# A nanobody against Mini-ribonuclease 3

The starting design is a 116-residue nanobody (VHH) that finds no confident way to sit on its target, Mini-ribonuclease 3 from Bacillota. All structures here are computed, and every verdict on binding comes from a predicted interface, not a measurement.

Target: MFNNLNNFPSRPRLLSPSSLAYIGDSVFEVFIRTFLLEKGGKPNRLHQEAIKYVNATAQANLLEELRPELTKEEAVIVRRGRNTKTNSPSNVDQATYQYSTAFEALIGYLYLAGEEERLLELFAKIKELLHADRD

Starting binder: EVKLVESGGGLVQPGGSLRLSCAASGSISGFDLMGWYRQTPGKQRDLVADILSTGNPDYGDSVKGRFTISRDNTKNTVYLQMNSLKPEDTAVYYCYGDHEDDDQYWGQGTQVTVSS

A model of the two together, with the target as the first chain:
């Protein structure tokens, strides 16, 4: 990926949850947009469709489905994210926002740590969960 | 209920050393991660060092090479050896633990002051 450009942080485990989520938000967005395009999504509706999957409630629900599969190190990242003190947007309760931050921090951590195979495992599980919701 | 109590803080000259201890009132075997944060007035707590239950340590860039974290499960204690101390290391140091039951535990803090 981009880590061979020498612009990745050297110690991603020590980054704040907000910093990890900053990256994870973008990584997850790319995944969702490619998922929607692969299913035949039209670009002029892509933003509206993507919002259904990247909103705080959707991310919080995905995190709860993934919790049994997390490693100890990943669980630590998630726990740090759930305990963020960042104020939530007015339309999202604080607990949901904290869980969505934890989800994005997990994704950002794995990306920045170069854990490509692990990240793909989680994305494959997320794809399964997203398909099951259509039933 | 596990409680974390720090000790070993104090006043030291630049270039000196201190060893912080964090004693737990019970077993630390359930902590997936234990470590140290520090805080200066008006700032958020910064992660200094942590150590996974597997023994794998990690350090902040400003302390790497100068500080060493270790954990002793038989004494239920985590240590932070601080060498080559600098005035910018002056802060309150907090012991921290992430427990597998989803709870986070904090000590009360110990003051470290580095000045001539």
């Amino acid at each position: 990926m981009f880590n061979n450009l020498n612009n990745f942080p050297s110690r991603p485990r020590l980054l704040s949850p907000s910093s990890l989520a900053y990256i994870g938000d973008s990584v997850f967005e790319v995944f969702i947009r490619t998922f929607l395009l692969e299913k035949g999504g039209k670009p002029n509706r892509l933003h509206q469709e993507a919002i259904k999957y990247v909103n705080a409630t959707a991310q919080a629900n995905l995190l709860e489905e993934l919790r049994p599969e997390l490693t100890k190190e990943e669980a630590v990242i998630v726990r740090r994210g759930r305990n963020t003190k960042t104020n939530s947007p007015s339309n999202v309760d604080q607990a949901t926002y904290q869980y969505s931050t934890a989800f994005e921090a997990l994704i950002g951590y794995l990306y920045l740590a170069g854990e490509e195979e692990r990240l793909l495992e989680l994305f494959a599980k997320i794809k399964e969960l997203l398909h099951a919701d259509r039933d | 209920e596990v409680k974390l109590v720090e000790s070993g803080g104090g006043l030291v000259q630049p270039g000196g050393s201190l060893r912080l201890s964090c004693a737990a009132s019970g077993s630390i075997s359930g902590f997936d991660l234990m470590g140290w944060y520090r805080q200066t007035p008006g700032k958020q707590r910064d992660l200094v060092a942590d150590i996974l239950s597997t023994g794998n340590p990690d350090y902040g860039d400003s302390v790497k090479g100068r500080f060493t974290i270790s954990r002793d499960n038989t004494k239920n204690t985590v240590y932070l050896q601080m060498n080559s101390l600098k005035p910018e290391d002056t802060a309150v140091y907090y012991c921290y633990g992430d427990h597998e039951d989803d709870d986070q535990y904090w000590g009360q803090g110990t003051q470290v002051t580095v000045s001539s």

Numbering runs sequentially along each chain, with no antibody scheme. Every replacement is in the binder, and each mutant is built on and compared with the incumbent, the best design so far.

## The binder's CDR1

What does S29E do in CDR1?

Result: The mutant is expected to be a weaker binder. Neither version settles reliably on the target, so contacts cannot explain the difference. The starting design remains the incumbent.

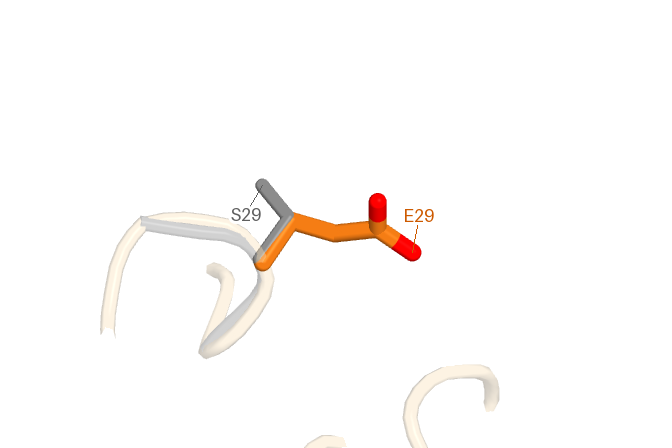
S29E, with the old binder laid onto the new pose, the old side chain gray, the new orange, and no target residue (blue in these close-ups) near enough to draw. Here and below, any dashes link polar atoms that lie close in one sampled model; a bond that most other predictions lack is treated as absent in the text.

What about L33A, in the same loop?

Result: Predicted affinity is far higher, and this mutant becomes the incumbent. The nanobody now docks confidently, with A33 resting against V76 on a target helix. Leucine was probably too bulky to let the surfaces meet, whereas a methyl group fits.

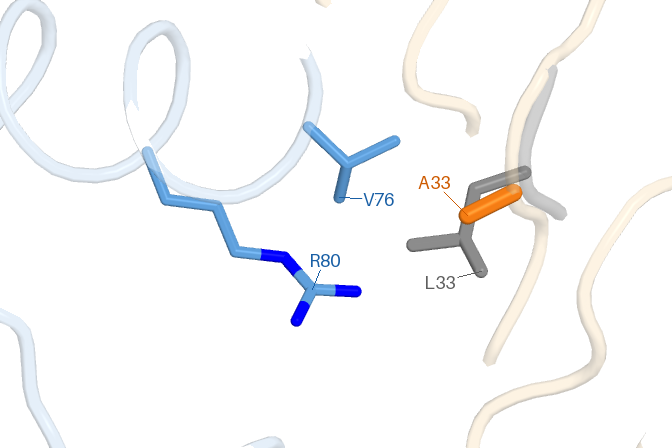
L33A, with target V76 and R80.

## CDR2, CDR3 and the target's arginines

How do L52Q, N56G, P57A and D58E fare together in CDR2?

Result: The modelled interface deteriorates sharply, and the mutant is dropped. In the incumbent, L52 lies against target R13 and E73, N56 has a backbone hydrogen bond with R13, and P57 grazes that arginine. D58 forms a salt bridge with target R11 and touches L14. The mutant has no dependable pose, and the loss cannot be assigned to any one replacement.

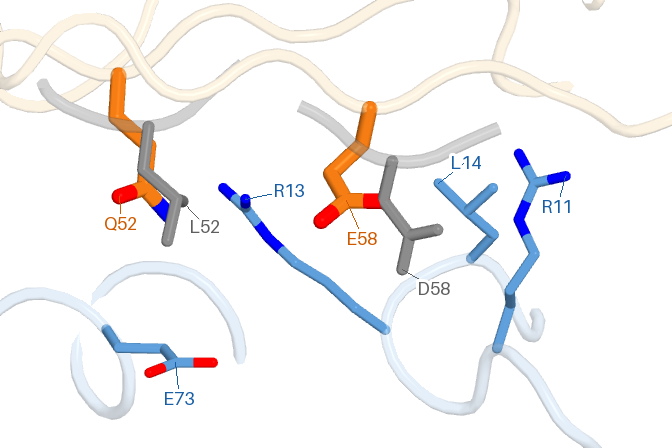
D58E and L52Q, with target R11, R13, L14 and E73.

What follows from N56E and D58A in CDR2, with Y96E and Q104E in CDR3?

Result: The set is predicted to stabilize the complex, and all four replacements enter the incumbent.

The local contacts hardly explain this. E56 trades the hydrogen bond with target R13 for a place near the like-charged E73. A58 still touches L14 but cannot pair with R11. E96 loses the tyrosine's packing on R80, and E104 stays against N83 without its hydrogen bond. Binder D102 does gain packing on target R82. Extra negative charge may suit this arginine-rich surface, but no single replacement can take the credit.

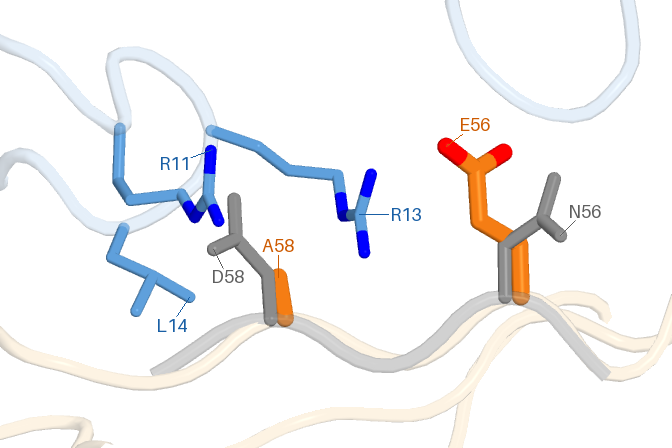
D58A and N56E, with target R11, R13 and L14.

## Around target V76, R79 and N83

What happens when D98G removes a CDR3 side chain?

Result: Predicted affinity rises, and G98 is carried forward. D98 lay against target V76 and R79 and formed a salt bridge with R79, which glycine only brushes.

The neighbors rearrange. Binder D32 leaves target K72 to pack against V76 and R79, and E96 gains a salt bridge with R79. Binder H99 and D102 lose their backbone hydrogen bond and salt bridge, respectively, with that arginine. Glycine seems to make room for better-placed partners.

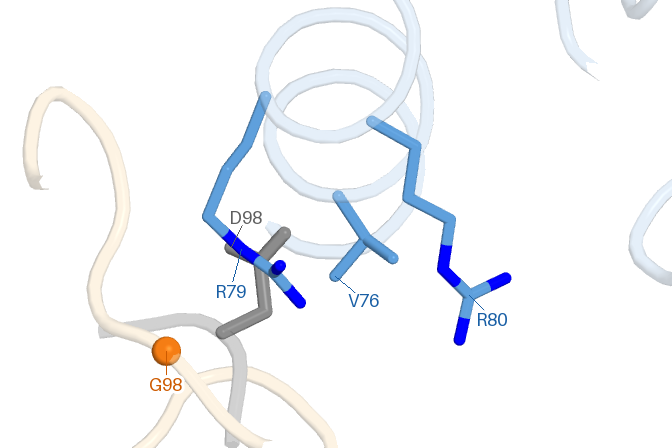
D98G, with target V76, R79 and R80.

Does D102N, removing a CDR3 charge, make a difference?

Result: Predicted affinity is essentially unchanged, and the incumbent stays. D102 only skims target R79, R82 and N83. Asparagine packs against R82 and makes a backbone hydrogen bond with N83, while binder E104 loses its packing on R79. These changes may cancel.

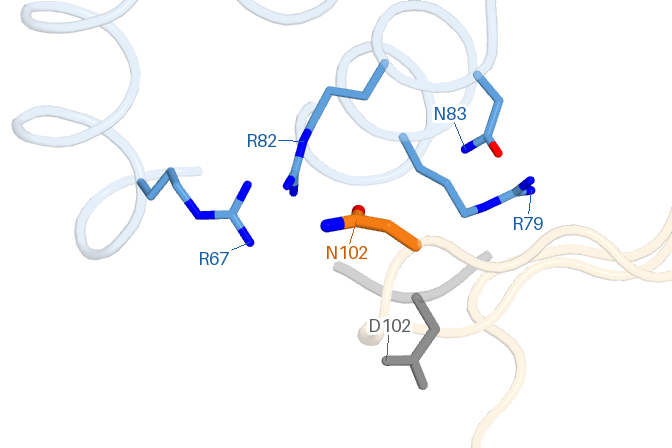
D102N, with target R67, R79, R82 and N83.

What does D32F bring to CDR1?

Result: It is predicted to destabilize the complex, so D32 stays. The aspartate packs against target V76 and R79 and pairs with the arginine's charge. Phenylalanine lies against K72 and A75 instead, and this nonpolar contact apparently cannot repay the loss.

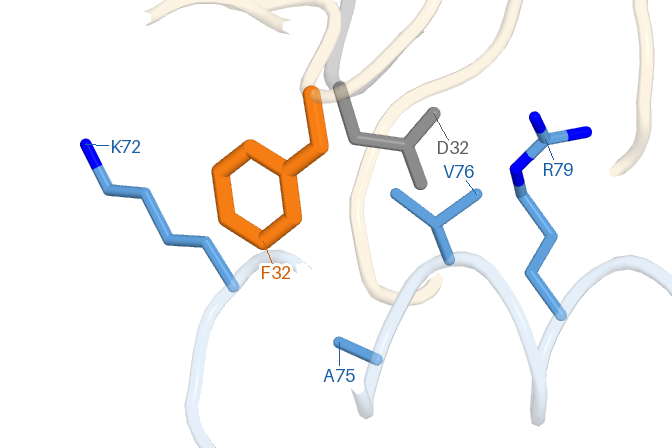
D32F, with target K72, A75, V76 and R79.

And A33V, one position along?

Result: The modelled interface deteriorates, and alanine is retained. Valine still touches target V76, and binder H99 regains its backbone hydrogen bond with R79. However, D32 no longer packs on R79, E96 loses its salt bridge there, and L52 parts from target E73. Even a modestly larger side chain seems to disturb the surrounding fit.

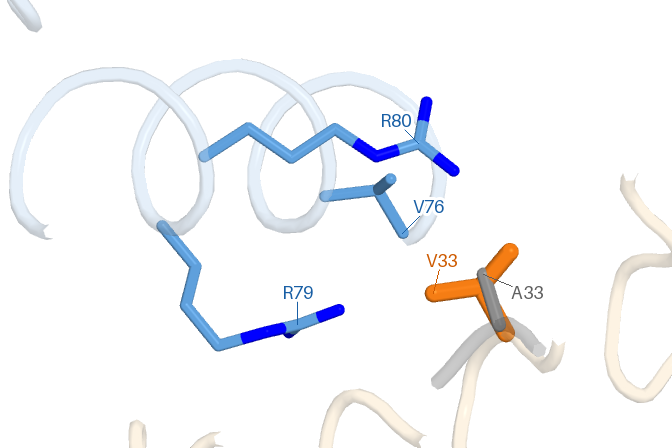
A33V, with target V76, R79 and R80.

## Charges across the binding loops

What is the effect of D32R, D50K, P57R and D102Y, spanning all three CDRs?

Result: This mutant is expected to be a much weaker binder and is set aside. It no longer docks with confidence. In the incumbent, D32 pairs with target R79, while D50 forms salt bridges with R13 and R80 and rests on L14. P57 and D102 make only glancing contact. Positive side chains facing arginines probably repel, though the replacements are not tested separately.

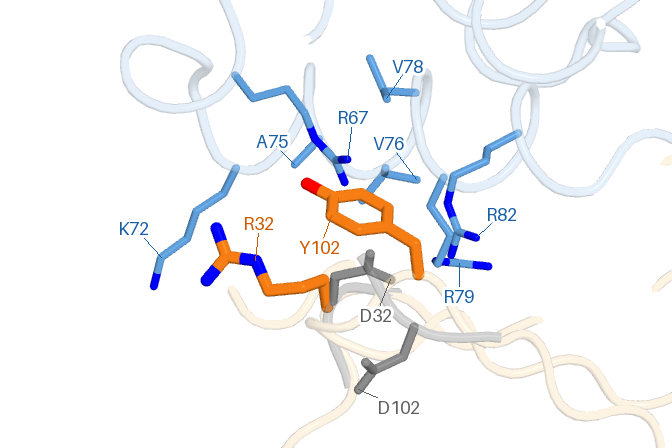
D102Y and D32R, with the mutant laid onto the earlier design's pose, near target R67, K72, V76, R79 and R82.

How does the binder respond to A33D, E56D, D101E and D102N?

Result: Predicted affinity is lower, and the incumbent stands.

Yet salt bridges abound. D33 still touches target V76 and pairs with R79 and R80. D56 remains near E73 but pairs with R11 and R13, adding a backbone hydrogen bond with R13. E101 exchanges a backbone hydrogen bond with R82 for salt bridges with R67 and R82. N102 hydrogen-bonds to R82, and binder E104 to N83.

Meanwhile, binder D32 loses its packing on V76 and R79 and its salt bridge. That loss may outweigh the gains, although the cause is not isolated.

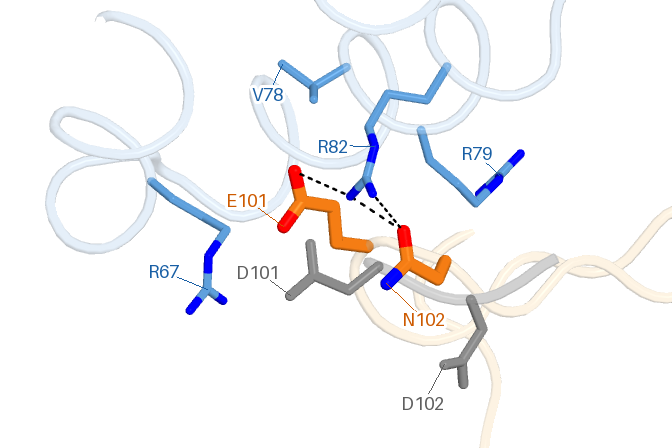
D101E and D102N, with target R67, V78, R79 and R82.

What if E56N alone restores the original CDR2 residue?

Result: The modelled interface is about as good as before, and E56 is kept. Asparagine recovers the backbone hydrogen bond with target R13 and removes the like charge near E73. Binder K64 also ceases to sit near target R11. These apparent benefits bring no clear gain, suggesting a tolerant position.

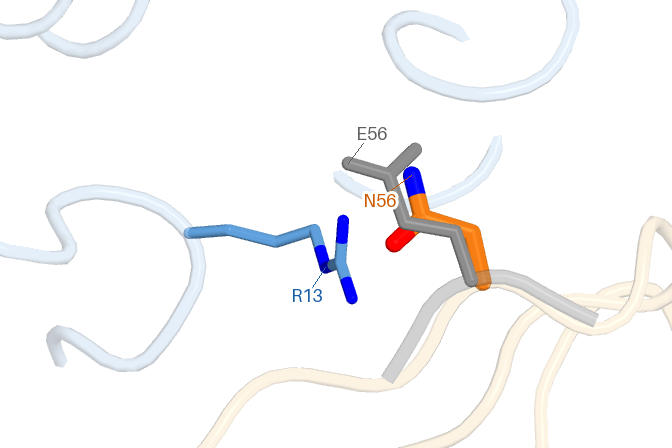
E56N, with target R13.

## Side-chain shape in the three loops

Where do A33M, L52D, E100V and D101A lead?

Result: Predicted affinity falls steeply, with no reliable pose, and none is adopted. In the incumbent, A33 meets target V76, L52 lies against R13 and E73, and D101 has a backbone hydrogen bond with R82; E100 has no lasting contact. Methionine may crowd V76, and D52 may repel E73, but neither effect is isolated.

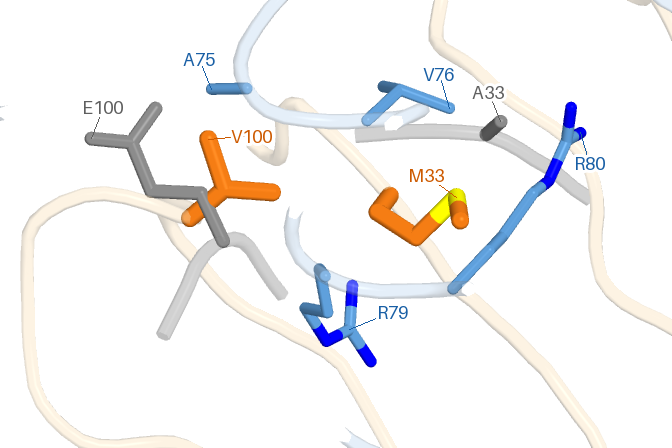
A33M and E100V, with target A75, V76, R79 and R80.

How does G98T play out in CDR3?

Result: A weaker binder is expected, so glycine remains. Threonine packs against target V76 and R79, where glycine scarcely reaches, and binder D102 gains a salt bridge with R79. But D32 loses its packing on both residues, and E96 its salt bridge. Like aspartate before it, threonine seems to take space that the neighbors use better.

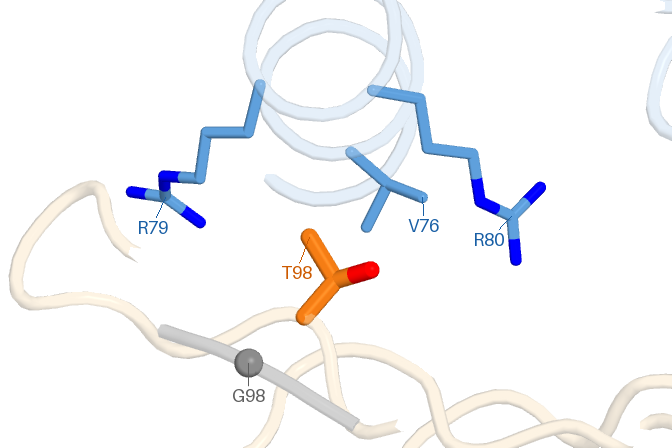
G98T, with target V76, R79 and R80.

What comes of E96Y, returning to the starting residue?

Result: The replacement is predicted to destabilize the complex and is not kept. Tyrosine only grazes target R79 and R80, where glutamate formed a salt bridge with R79. Binder E104 also loses its bridge to R79, and D32 its packing there. New bonds from E56 to target R13 and from H99 to R79 apparently do not compensate, which argues for an acid at 96.

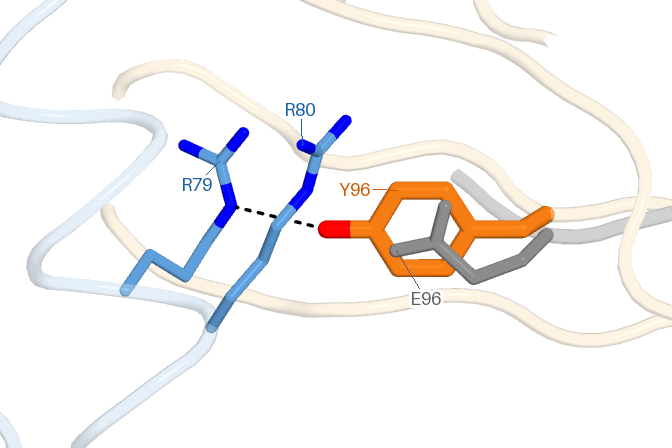
E96Y, with target R79 and R80.

Does S53L in CDR2 matter?

Result: Predicted affinity holds roughly level, and S53 stays. Serine just reaches target K72, and leucine finds no consistent partner. Binder L52 loses its packing on E73, and E104 trades packing on R79 for a backbone hydrogen bond with N83. Position 53 appears peripheral.

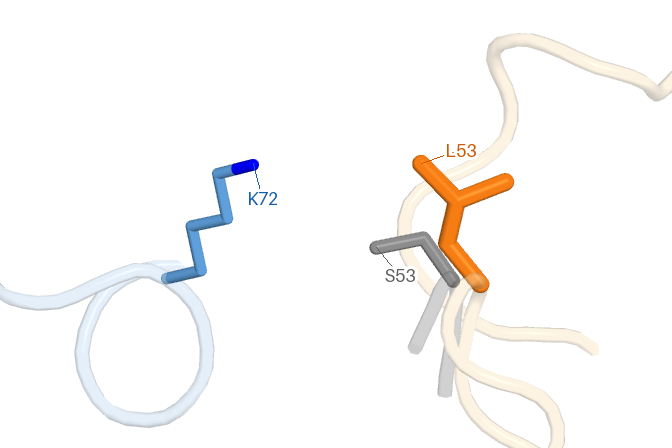
S53L, with target K72.

What do A33L, T54S, G98D and D103K do in combination?

Result: The modelled interface deteriorates greatly, leaving no trustworthy pose, and the incumbent is unchanged. T54 and D103 had no persistent target contact. The other replacements restore larger side chains beside target V76 and R79. Crowding is plausible given the single replacements at 33 and 98, though the added positive charge could contribute.

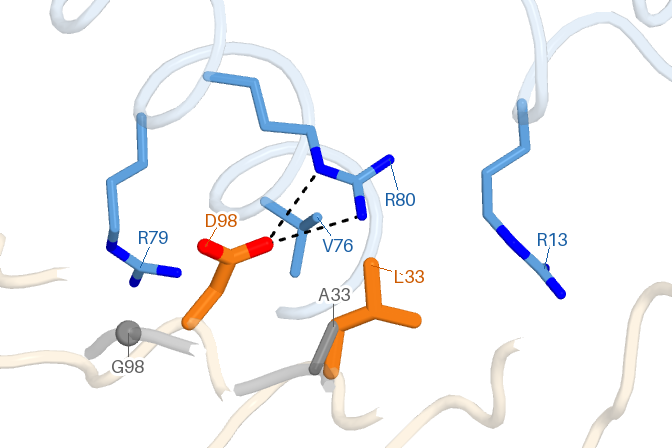
A33L and G98D, with target R13, V76, R79 and R80.

## What this target wants from a binder

The best design carries L33A, N56E, D58A, Y96E, D98G and Q104E. It docks confidently, and its predicted affinity is far higher than the start's.

Final binder: EVKLVESGGGLVQPGGSLRLSCAASGSISGFDAMGWYRQTPGKQRDLVADILSTGEPAYGDSVKGRFTISRDNTKNTVYLQMNSLKPEDTAVYYCEGGHEDDDEYWGQGTQVTVSS

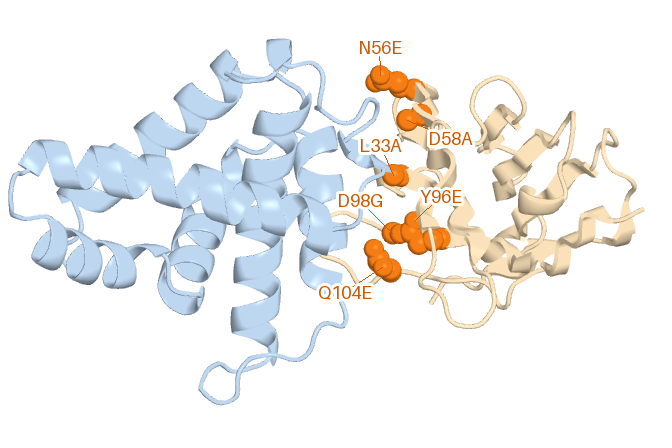
The final complex, with the target pale blue, the binder pale orange and the side chains that differ from the start as orange spheres.

The predictions favor small residues beside target V76 and R79: alanine at binder position 33 and glycine at 98. They also favor acids around R79, supplied by D32, E96 and E104, with single replacements supporting the first two.

Other modelled contacts rest on less direct evidence. Binder D50 pairs with target R13 and R80, L52 packs against R13 and E73, and framework L47 joins A58 against L14. Binder D61 hydrogen-bonds to target S10, and D101 has a backbone hydrogen bond with R82. Positions 53, 56 and 102 tolerate the single replacements tried.

The predictions argue against bulk at 33 or 98, aromatic rings in place of the acids at 32 or 96 and, more tentatively, positive charge facing the arginines. Extra salt bridges are no assurance of a better modelled interface when they come at the expense of the fit around V76 and R79.